# Antibody Fv designs against a bacterial polymerase beta nucleotidyltransferase domain-containing protein

Target sequence: MTSTIPTQAPQRFGLPEAAIGAIQLVMAAHPEVERAILYGSRAIGRQRPASDIDLTLIGAAITPGTMARIEAELDDLLLPWMIDLSRLADLSHPPLREHIERVGVVLYGREPSPAGTP

Starting Fv, with heavy chain (HC) and light chain (LC) each numbered sequentially: VH: QVQLVQSGGEVKKPGASVKVSCKASGYTSDDAAYSWVRQAPGQGLEWMGWIDTYLDETNYEQKFQGRVTMTTDTSTGTAYMELRSLTSDDTAVYYCARVDYYSTSDHNTYGMDVWGQGTTVTVSS VL: DIQLTQSPDSLAVSLGERATINCKSSQSVYGPLLKTNQLAWYQQKPGQPPKLLIYWASNRASGVPDRFSGSGSGTDFTLTISSLQAEDVAVYYCQQFLKSPYTFGGGTKVDIK

Co-folded model of the target and the binder:
């Protein structure tokens, strides 16, 4: 029997898969974005239905123009949640960085080639 | 420019409490982390804990857990550290330090590590 | 808790010469998710609060002279003063930010020989 019985996967982070996918597609359209890290209440499973989506972006080539374009594209998704978007390089205070390091989840990431070289 | 001004020095008896204030001025945002660090005479720096107004969280070093309370008053831009059940081992200079959520474009970047001038607390019988 | 051990406890260096201060952590202060060494260096002169010199192991804070540099990764870090000046007489501390409590090293006193 091949089956894994299809189960409805729990919503990840309290979000529909369609919402996660839409956010991932926005990130994928911007090659400067190497990773997008989800943190905050949704990352630890303590979200309320209206909780914000806390995201920080990693990528050395991300500019303020990149951030503004991504913000606009996320807004155009018309999601019912606020997306609190930042660039990791702009987040300076240690408790927030520790929180992200402790609970952060990679929501989007570009993988290196499986061949193993940059 | 930006600065932190702490309350004046205090002399306390064992068993008393002290509440040190740290008033921020010149900042454009209320979102920050405040760290409290103390330094006993002739000793190194000792981390006591932090309060983060963005995360709305506190974290205390284990030895102070149960004796310390860190708070902020965003309407006045003031952070507070209260240390209870004082002993002579608590005699030290107490510093606050603030890290803003954002850096400004006129300063390089990673959150001005601005320190208060220090508050001397002396605990004597 | 992450302990930081500084060496030496003190050193004396002639004006214009290189001073080297080491900081070793009991466990890595490299954050694997954010890929950053969460270590800072501070200068403290007598009667003054500490002043940030270096953050993330190697980044010089604003207004810090370029004779100050930081290097290292993981568990082993170095602060270097390439040409010691009279105003550099101070105690230097490392501090880690990977995991609360944000512990300090024991300090290194730098004097003019």
């Amino acid at each position: 029997m091949t089956s894994t019985i299809p189960t409805q996967a729990p919503q990840r982070f309290g979000l529909p898969e369609a919402a996660i996918g839409a956010i991932q597609l926005v990130m994928a359209a911007h090659p400067e974005v190497e990773r997008a890290i989800l943190y905050g209440s949704r990352a630890i499973g303590r979200q309320r239905p209206a909780s914000d989506i806390d995201l920080t972006l990693i990528g050395a080539a991300i500019t303020p123009g990149t951030m503004a374009r991504i913000e606009a594209e996320l807004d155009d998704l018309l999601l019912p949640w606020m997306i609190d978007l930042s660039r990791l390089a702009d987040l300076s205070h240690p408790p927030l960085r520790e929180h992200i390091e402790r609970v952060g989840v990679v929501l989007y990431g570009r993988e290196p080639s499986p061949a193993g070289t940059p | 420019q930006v600065q932190l001004v702490q309350s004046g020095g205090e002399v306390k008896k064992p068993g008393a409490s002290v509440k040190v204030s740290c008033k921020a001025s010149g900042y454009t945002s209320d979102d920050a982390a405040y760290s409290w660090v103390r330094q006993a005479p002739g000793q190194g720096l000792e981390w006591m804990g932090w309060i983060d107004t963005y995360l709305d969280e506190t974290n205390y070093e284990q030895k102070f857990q149960g004796r310390v309370t860190m708070t902020t008053d965003t309407s006045t831009g003031t952070a507070y550290m209260e240390l209870r059940s004082l002993t002579s081992d608590d005699t030290a200079v107490y510093y606050c330090a603030r890290v803003d959520y954002y850096s400004t474009s006129d300063h390089n970047t990673y959150g001005m590590d601005v320190w208060g001038q220090g508050t001397t607390v002396t605990v004597s019988s | 808790d992450i302990q930081l051990t500084q060496s030496p406890d003190s050193l004396a260096v002639s004006l214009g010469e290189r001073a080297t201060i080491n900081c070793k952590s009991s466990q890595s202060v490299y954050g694997p998710l954010l890929k950053t060494n969460q270590l800072a260096w501070y200068q403290q002169k007598p009667g003054q609060p500490p002043k940030l010199l270096i953050y993330w192991a190697s980044n010089r804070a604003s207004g810090v002279p370029d004779r100050f540099s930081g290097s290292g990764s993981g568990t082993d870090f170095t602060l270097t003063i390439s040409s010691l000046q009279a105003e550099d007489v101070a105690v230097y501390y490392c501090q880690q930010f990977l995991k609360s409590p944000y512990t300090f090293g024991g300090g290194t006193k730098v004097d003019i020989k």

All structures and binding effects here are model predictions, not experimental findings.

## The LC loops and CDR-H2

The first design carries LC G31K, in CDR-L1, where the glycine only grazes target E101. Judged against the starting Fv, which serves as the reference, its predicted hold on the target is far looser. No reliable pose emerges. Lysine could in principle pair with glutamate, so the loop may simply lack room for a long side chain.

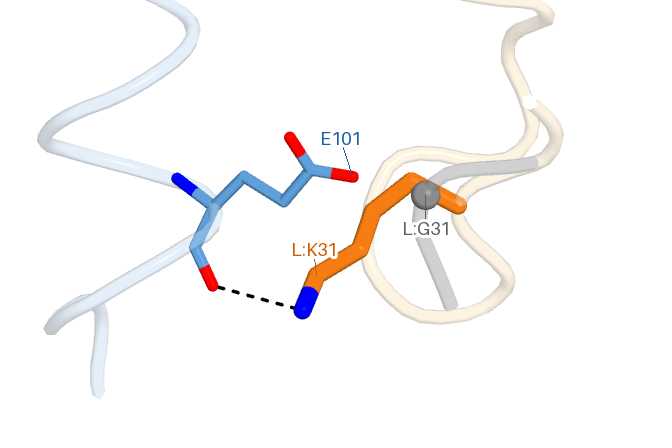
LC G31K near target E101, with the old side chain gray, the new one orange and target residues blue. Dashes in these pictures mark polar contacts in a single prediction; the description keeps to bonds found in a majority of the models.

LC Y102R replaces a CDR-L3 tyrosine that rests on target P94, P95 and E98 and hydrogen-bonds to E98 and the P94 backbone. The mutation compromises predicted affinity and is dropped. The pose is uncertain, but arginine probably cannot replace a flat ring against the prolines, even with a charge that suits E98.

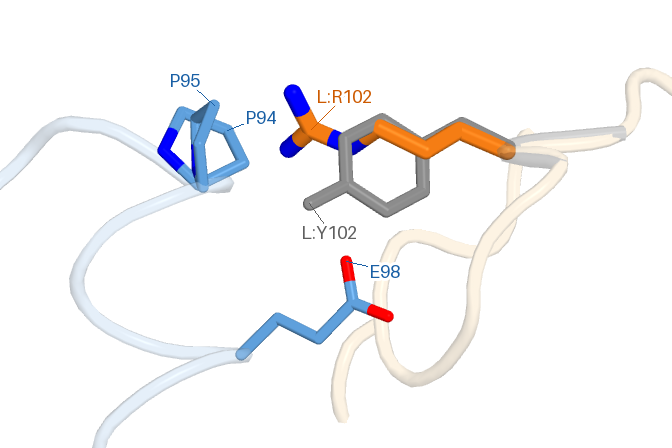
LC Y102R, laid onto the reference pose, with target P94, P95 and E98.

The binder is next changed by HC D52E, at a CDR-H2 aspartate hydrogen-bonded to target H93. What follows for computed binding is no net effect, and the reference stands. The longer glutamate merely brushes H93 and P95, suggesting that the aspartate's bond brings little net benefit.

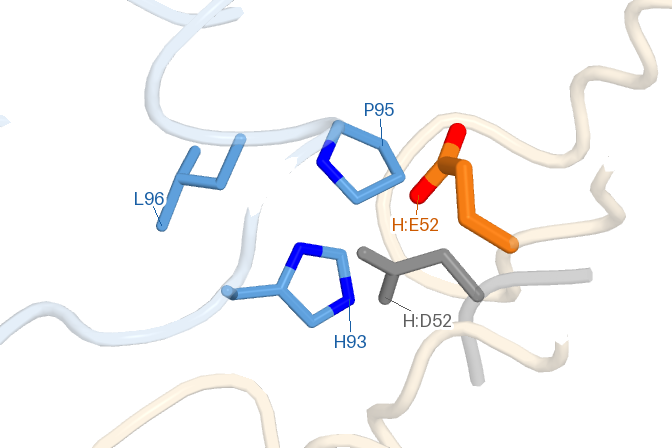
HC D52E beside target H93, P95 and L96.

LC T36N and LC S100D come together. T36, in CDR-L1, hydrogen-bonds to target R97, while S100, in CDR-L3, bonds to target E98 through both backbone and side chain. On a quick pass, the pair seems to hurt predicted binding, and neither is kept. The model cannot place the variant with confidence. Aspartate beside E98 could be repulsive and asparagine could miss R97, but the effects cannot be separated.

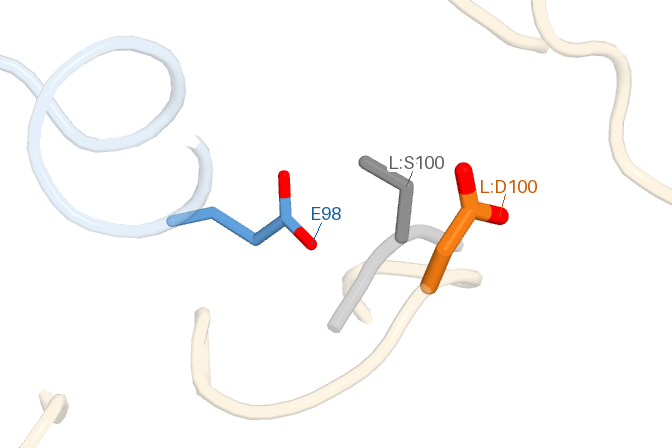
LC S100D, one of the two mutations, beside target E98.

LC G31A and LC K35I are combined in CDR-L1. The glycine hardly reaches target E101, and the lysine sits close to the like charge of target R35. Against the reference, the predicted hold is firmer, and this design becomes the new reference. A31 lies against E101, I35 packs on target strand residues R35 and I58, and LC P32 gains a backbone hydrogen bond to R35. Relief of repulsion and a methyl group that fits where lysine apparently cannot are both plausible, though neither mutation can be credited alone.

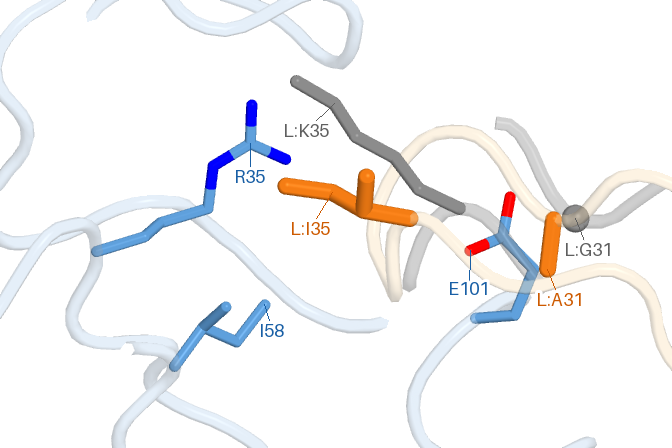
LC K35I and LC G31A with target R35, I58 and E101.

## Around the target helix from P94 to E101

HC A33R enlarges a CDR-H1 alanine that nestles against target H93 and P95. The mutation severely compromises predicted affinity and is discarded. There is no trustworthy pose to inspect, but a space that suits a methyl group is probably too tight for a long, charged side chain.

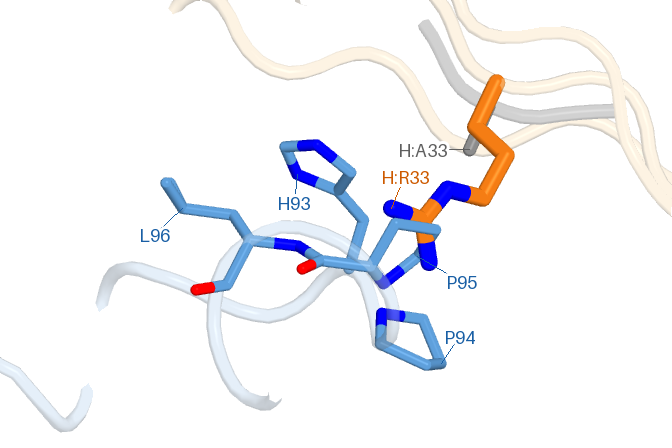
HC A33R, laid onto the reference pose, with target H93, P94, P95 and L96.

LC F97L changes a CDR-L3 phenylalanine that rests on target P94. The modelled result is impaired binding, so phenylalanine stays. Leucine still touches P94, and the contacts alone do not explain the loss. An aromatic face may cover the proline ring better than a branched side chain does.

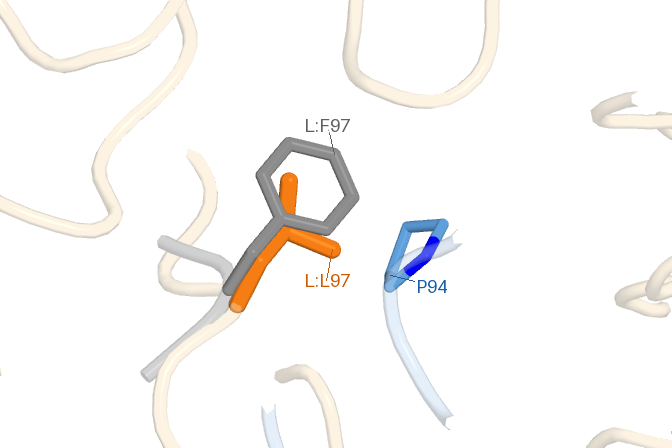
LC F97L against target P94.

Next door, LC L98R replaces a leucine in marginal contact with target E98. At first look it seems binding-neutral in the prediction, and it is not carried forward. Arginine forms a salt bridge with target E101, and HC A33 gains a backbone hydrogen bond to target H93. However, LC S100 loses a hydrogen bond to E98 and HC Y101 loses its packing on H93, so gains and losses may cancel.

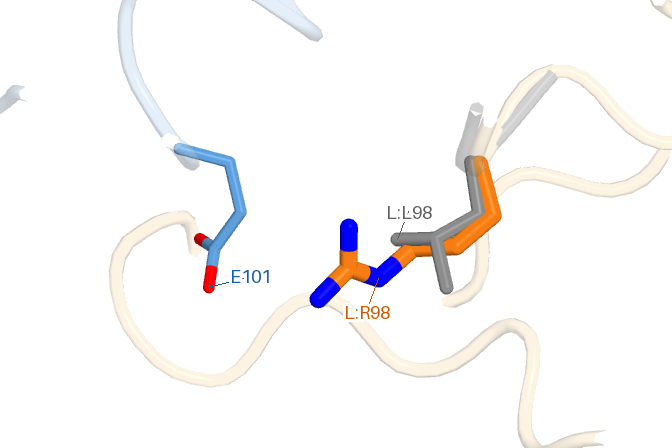
LC L98R with target E101.

## CDR-L1 and the HC loops

LC L33P alters a CDR-L1 leucine that packs on target I37, E101 and G104 and hydrogen-bonds through its backbone to R35 and E101. Compared with the reference, the computed hold is far looser, and leucine is retained. No dependable pose results. Proline lacks a backbone NH and restricts the loop's shape, so it probably disturbs the hydrogen bonding as well as the leucine's fit.

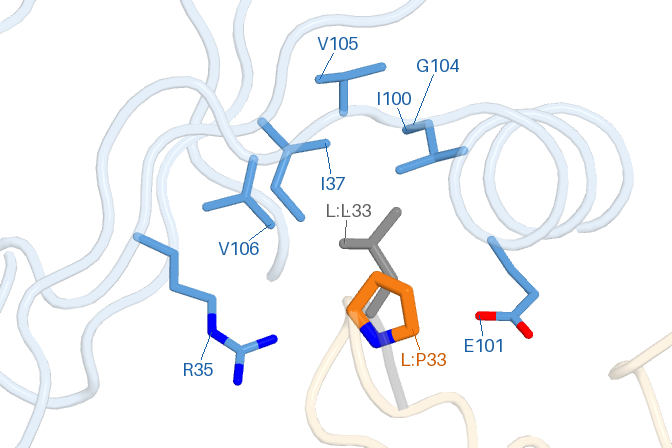
LC L33P among target R35, I37, E101 and G104.

HC V99A trims a CDR-H3 valine touching target S92, H93 and P94. The mutation boosts predicted affinity and joins the reference. Alanine keeps only the H93 contact, so added contact at this position is not the explanation. Perhaps the branched valine crowds this stretch of the target and a smaller residue lets it settle.

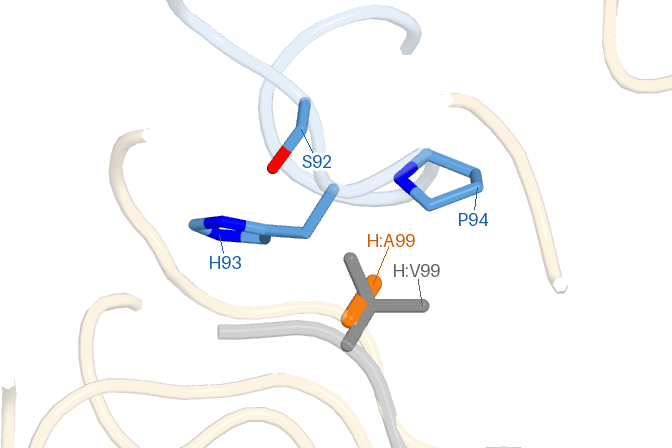
HC V99A with target S92, H93 and P94.

Back in CDR-L1, LC L33F puts a ring in place of the leucine that touches target R35, I37, E101 and G104. What follows for predicted binding is a large impairment, and the reference is unchanged. Phenylalanine keeps the E101 and G104 contacts and reaches target V106, but loses I37 and the backbone bond to R35. HC Y102 also comes away from target L91. Together with the proline result, this suggests that the site needs leucine's particular shape, and that being hydrophobic is not enough.

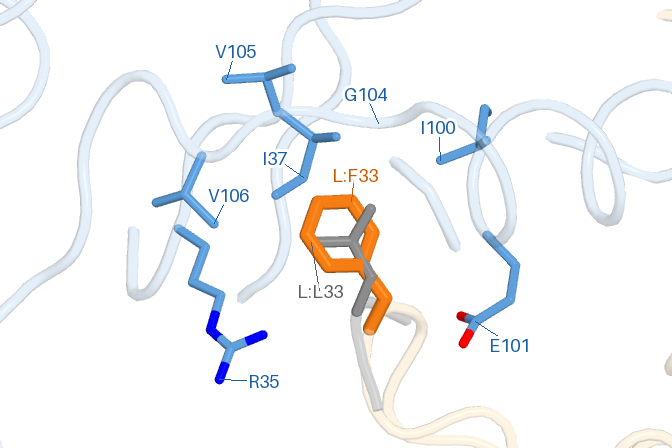
LC L33F among target R35, I37, E101, G104 and V106.

HC D52S shortens the CDR-H2 aspartate, which in the current reference bonds to target H93 and rests on P95. A quick pass suggests it helps modelled binding, and it is carried forward. Serine keeps the H93 hydrogen bond, HC A33 adds a backbone bond to H93, and HC A99 reaches P94. Meanwhile, HC L55 leaves target H99, and HC Y101 loses its packing and backbone bond with H93. Since glutamate changes little here, the benefit may come from making the bond with a small, uncharged group that is easier to bury.

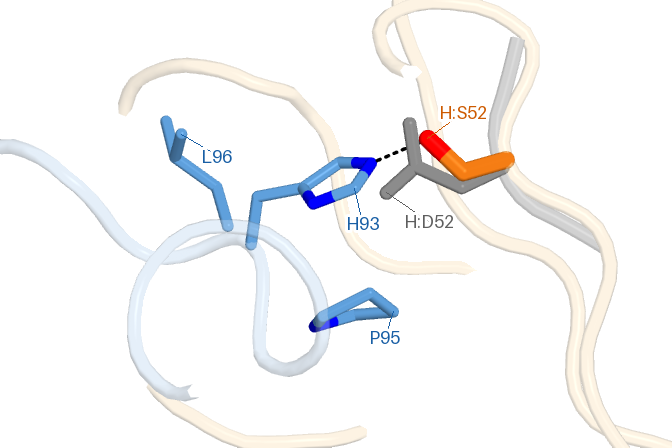
HC D52S beside target H93, P95 and L96.

## Near target S92, R97 and E101

HC T109S removes a methyl group from a CDR-H3 threonine that scarcely meets target S92. Set against the reference, the predicted hold is neither firmer nor looser, so threonine stays. Serine makes a backbone hydrogen bond to S92, but such a peripheral bond may only replace one with water.

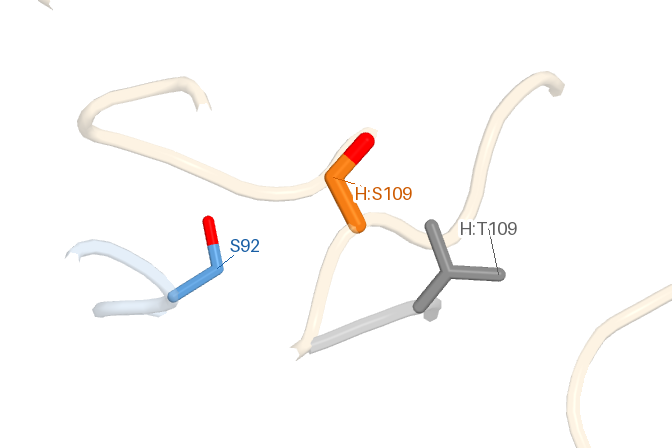
HC T109S near target S92.

LC P32I replaces a CDR-L1 proline that lies against target E101 and bonds through its backbone to R35. The mutation spares predicted affinity and is not adopted. Isoleucine keeps the R35 bond and trades the packing on E101 for a backbone hydrogen bond. This position seems to work mainly through its main chain.

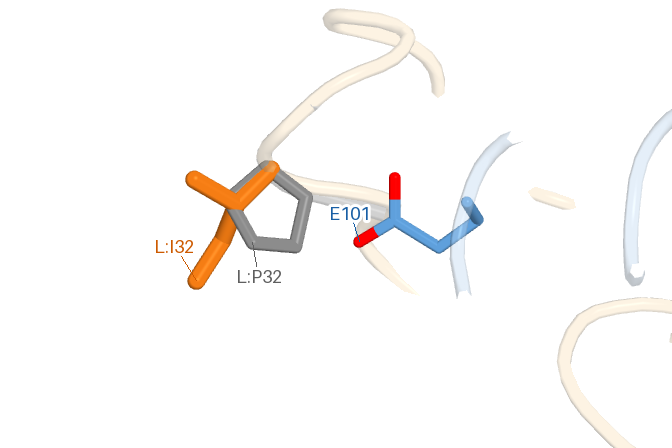
LC P32I beside target E101.

LC Q38E adds a negative charge in CDR-L1, where the glutamine only skims target R97. The expected consequence is enhanced binding, and the design becomes the reference. Glutamate forms a salt bridge with R97, and HC Y110 now packs on the same arginine. The likely advantage is a complementary charge with almost no change in side-chain size.

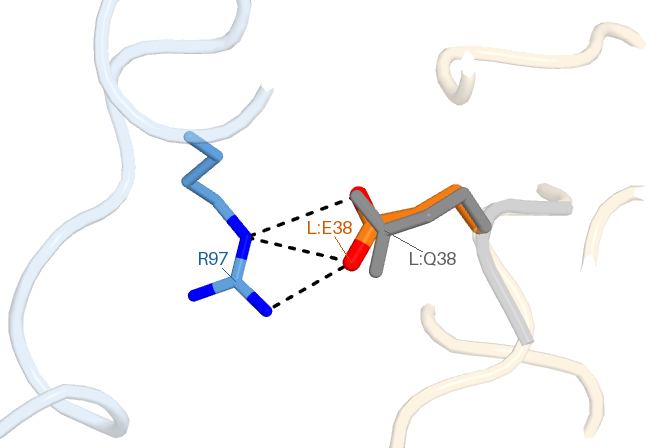
LC Q38E with target R97.

HC Y110D replaces that CDR-H3 tyrosine, which lies across target S92, P94 and R97. On a quick reading it seems binding-neutral in the model, and tyrosine is kept. Aspartate retains only a faint contact with S92. The contacts do not explain why losing so much packing costs so little.

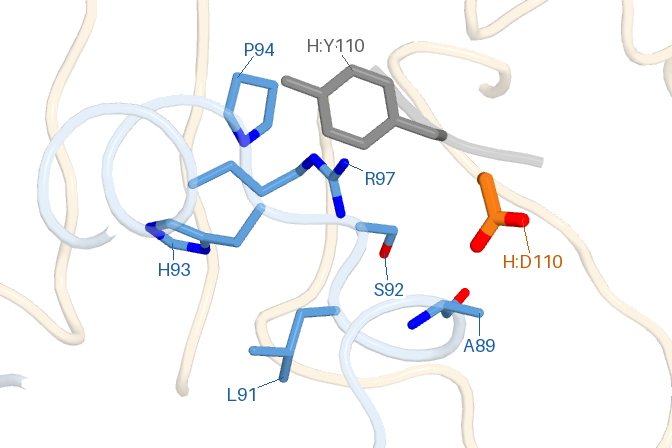
HC Y110D with target S92, H93, P94 and R97.

## What the target wants

The best design carries HC D52S and V99A with LC G31A, K35I and Q38E. It is predicted to bind far better than the starting Fv, with a confidently modelled interface.

Final sequence: VH: QVQLVQSGGEVKKPGASVKVSCKASGYTSDDAAYSWVRQAPGQGLEWMGWISTYLDETNYEQKFQGRVTMTTDTSTGTAYMELRSLTSDDTAVYYCARADYYSTSDHNTYGMDVWGQGTTVTVSS VL: DIQLTQSPDSLAVSLGERATINCKSSQSVYAPLLITNELAWYQQKPGQPPKLLIYWASNRASGVPDRFSGSGSGTDFTLTISSLQAEDVAVYYCQQFLKSPYTFGGGTKVDIK

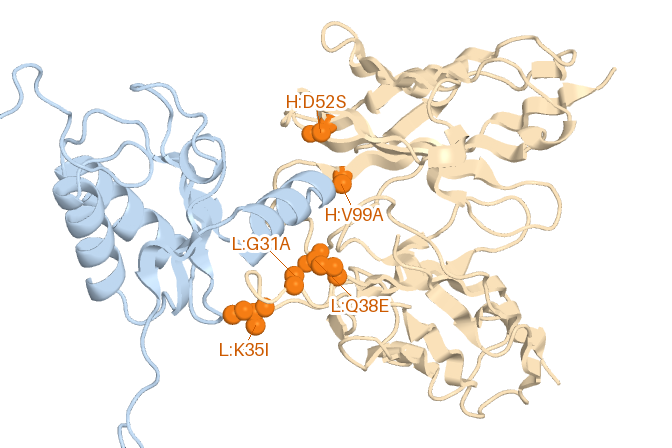
The final complex, with the target pale blue, the binder pale orange and side chains that differ from the start as orange spheres.

The interface centers on the target's S92–H93 loop, the following helix through E101, and the strand surface at R35, I37 and I58. Around H93, the predictions favor small, uncharged residues: alanine at HC 33 and 99, and serine at HC 52. At P94 they favor aromatic rings, LC F97 and Y102, with the tyrosine also bonding to E98. HC W50 and L55 cover P95, and CDR-H3 makes backbone bonds to target D90, S92 and H93, although these contacts are not tested directly.

In CDR-L1, the predictions favor leucine at LC 33, with its backbone bonds to R35 and E101, and glutamate at LC 38 to meet R97. The untested LC L34 packs alongside on target L88, R97, I100 and E101. Alanine at LC 31 and isoleucine at LC 35 are favored as a pair, and LC T36 and S100 are best kept as hydrogen-bond partners for R97 and E98.

The predictions argue against long, positively charged side chains at HC 33, LC 31 and LC 102, against proline or phenylalanine at LC 33, and against leucine at LC 97. Like charges facing target R35 or E98 are probably also worth avoiding. LC 32 and 98 and HC 109 and 110 tolerate the substitutions tried, and they show that gaining or losing a contact need not change predicted binding.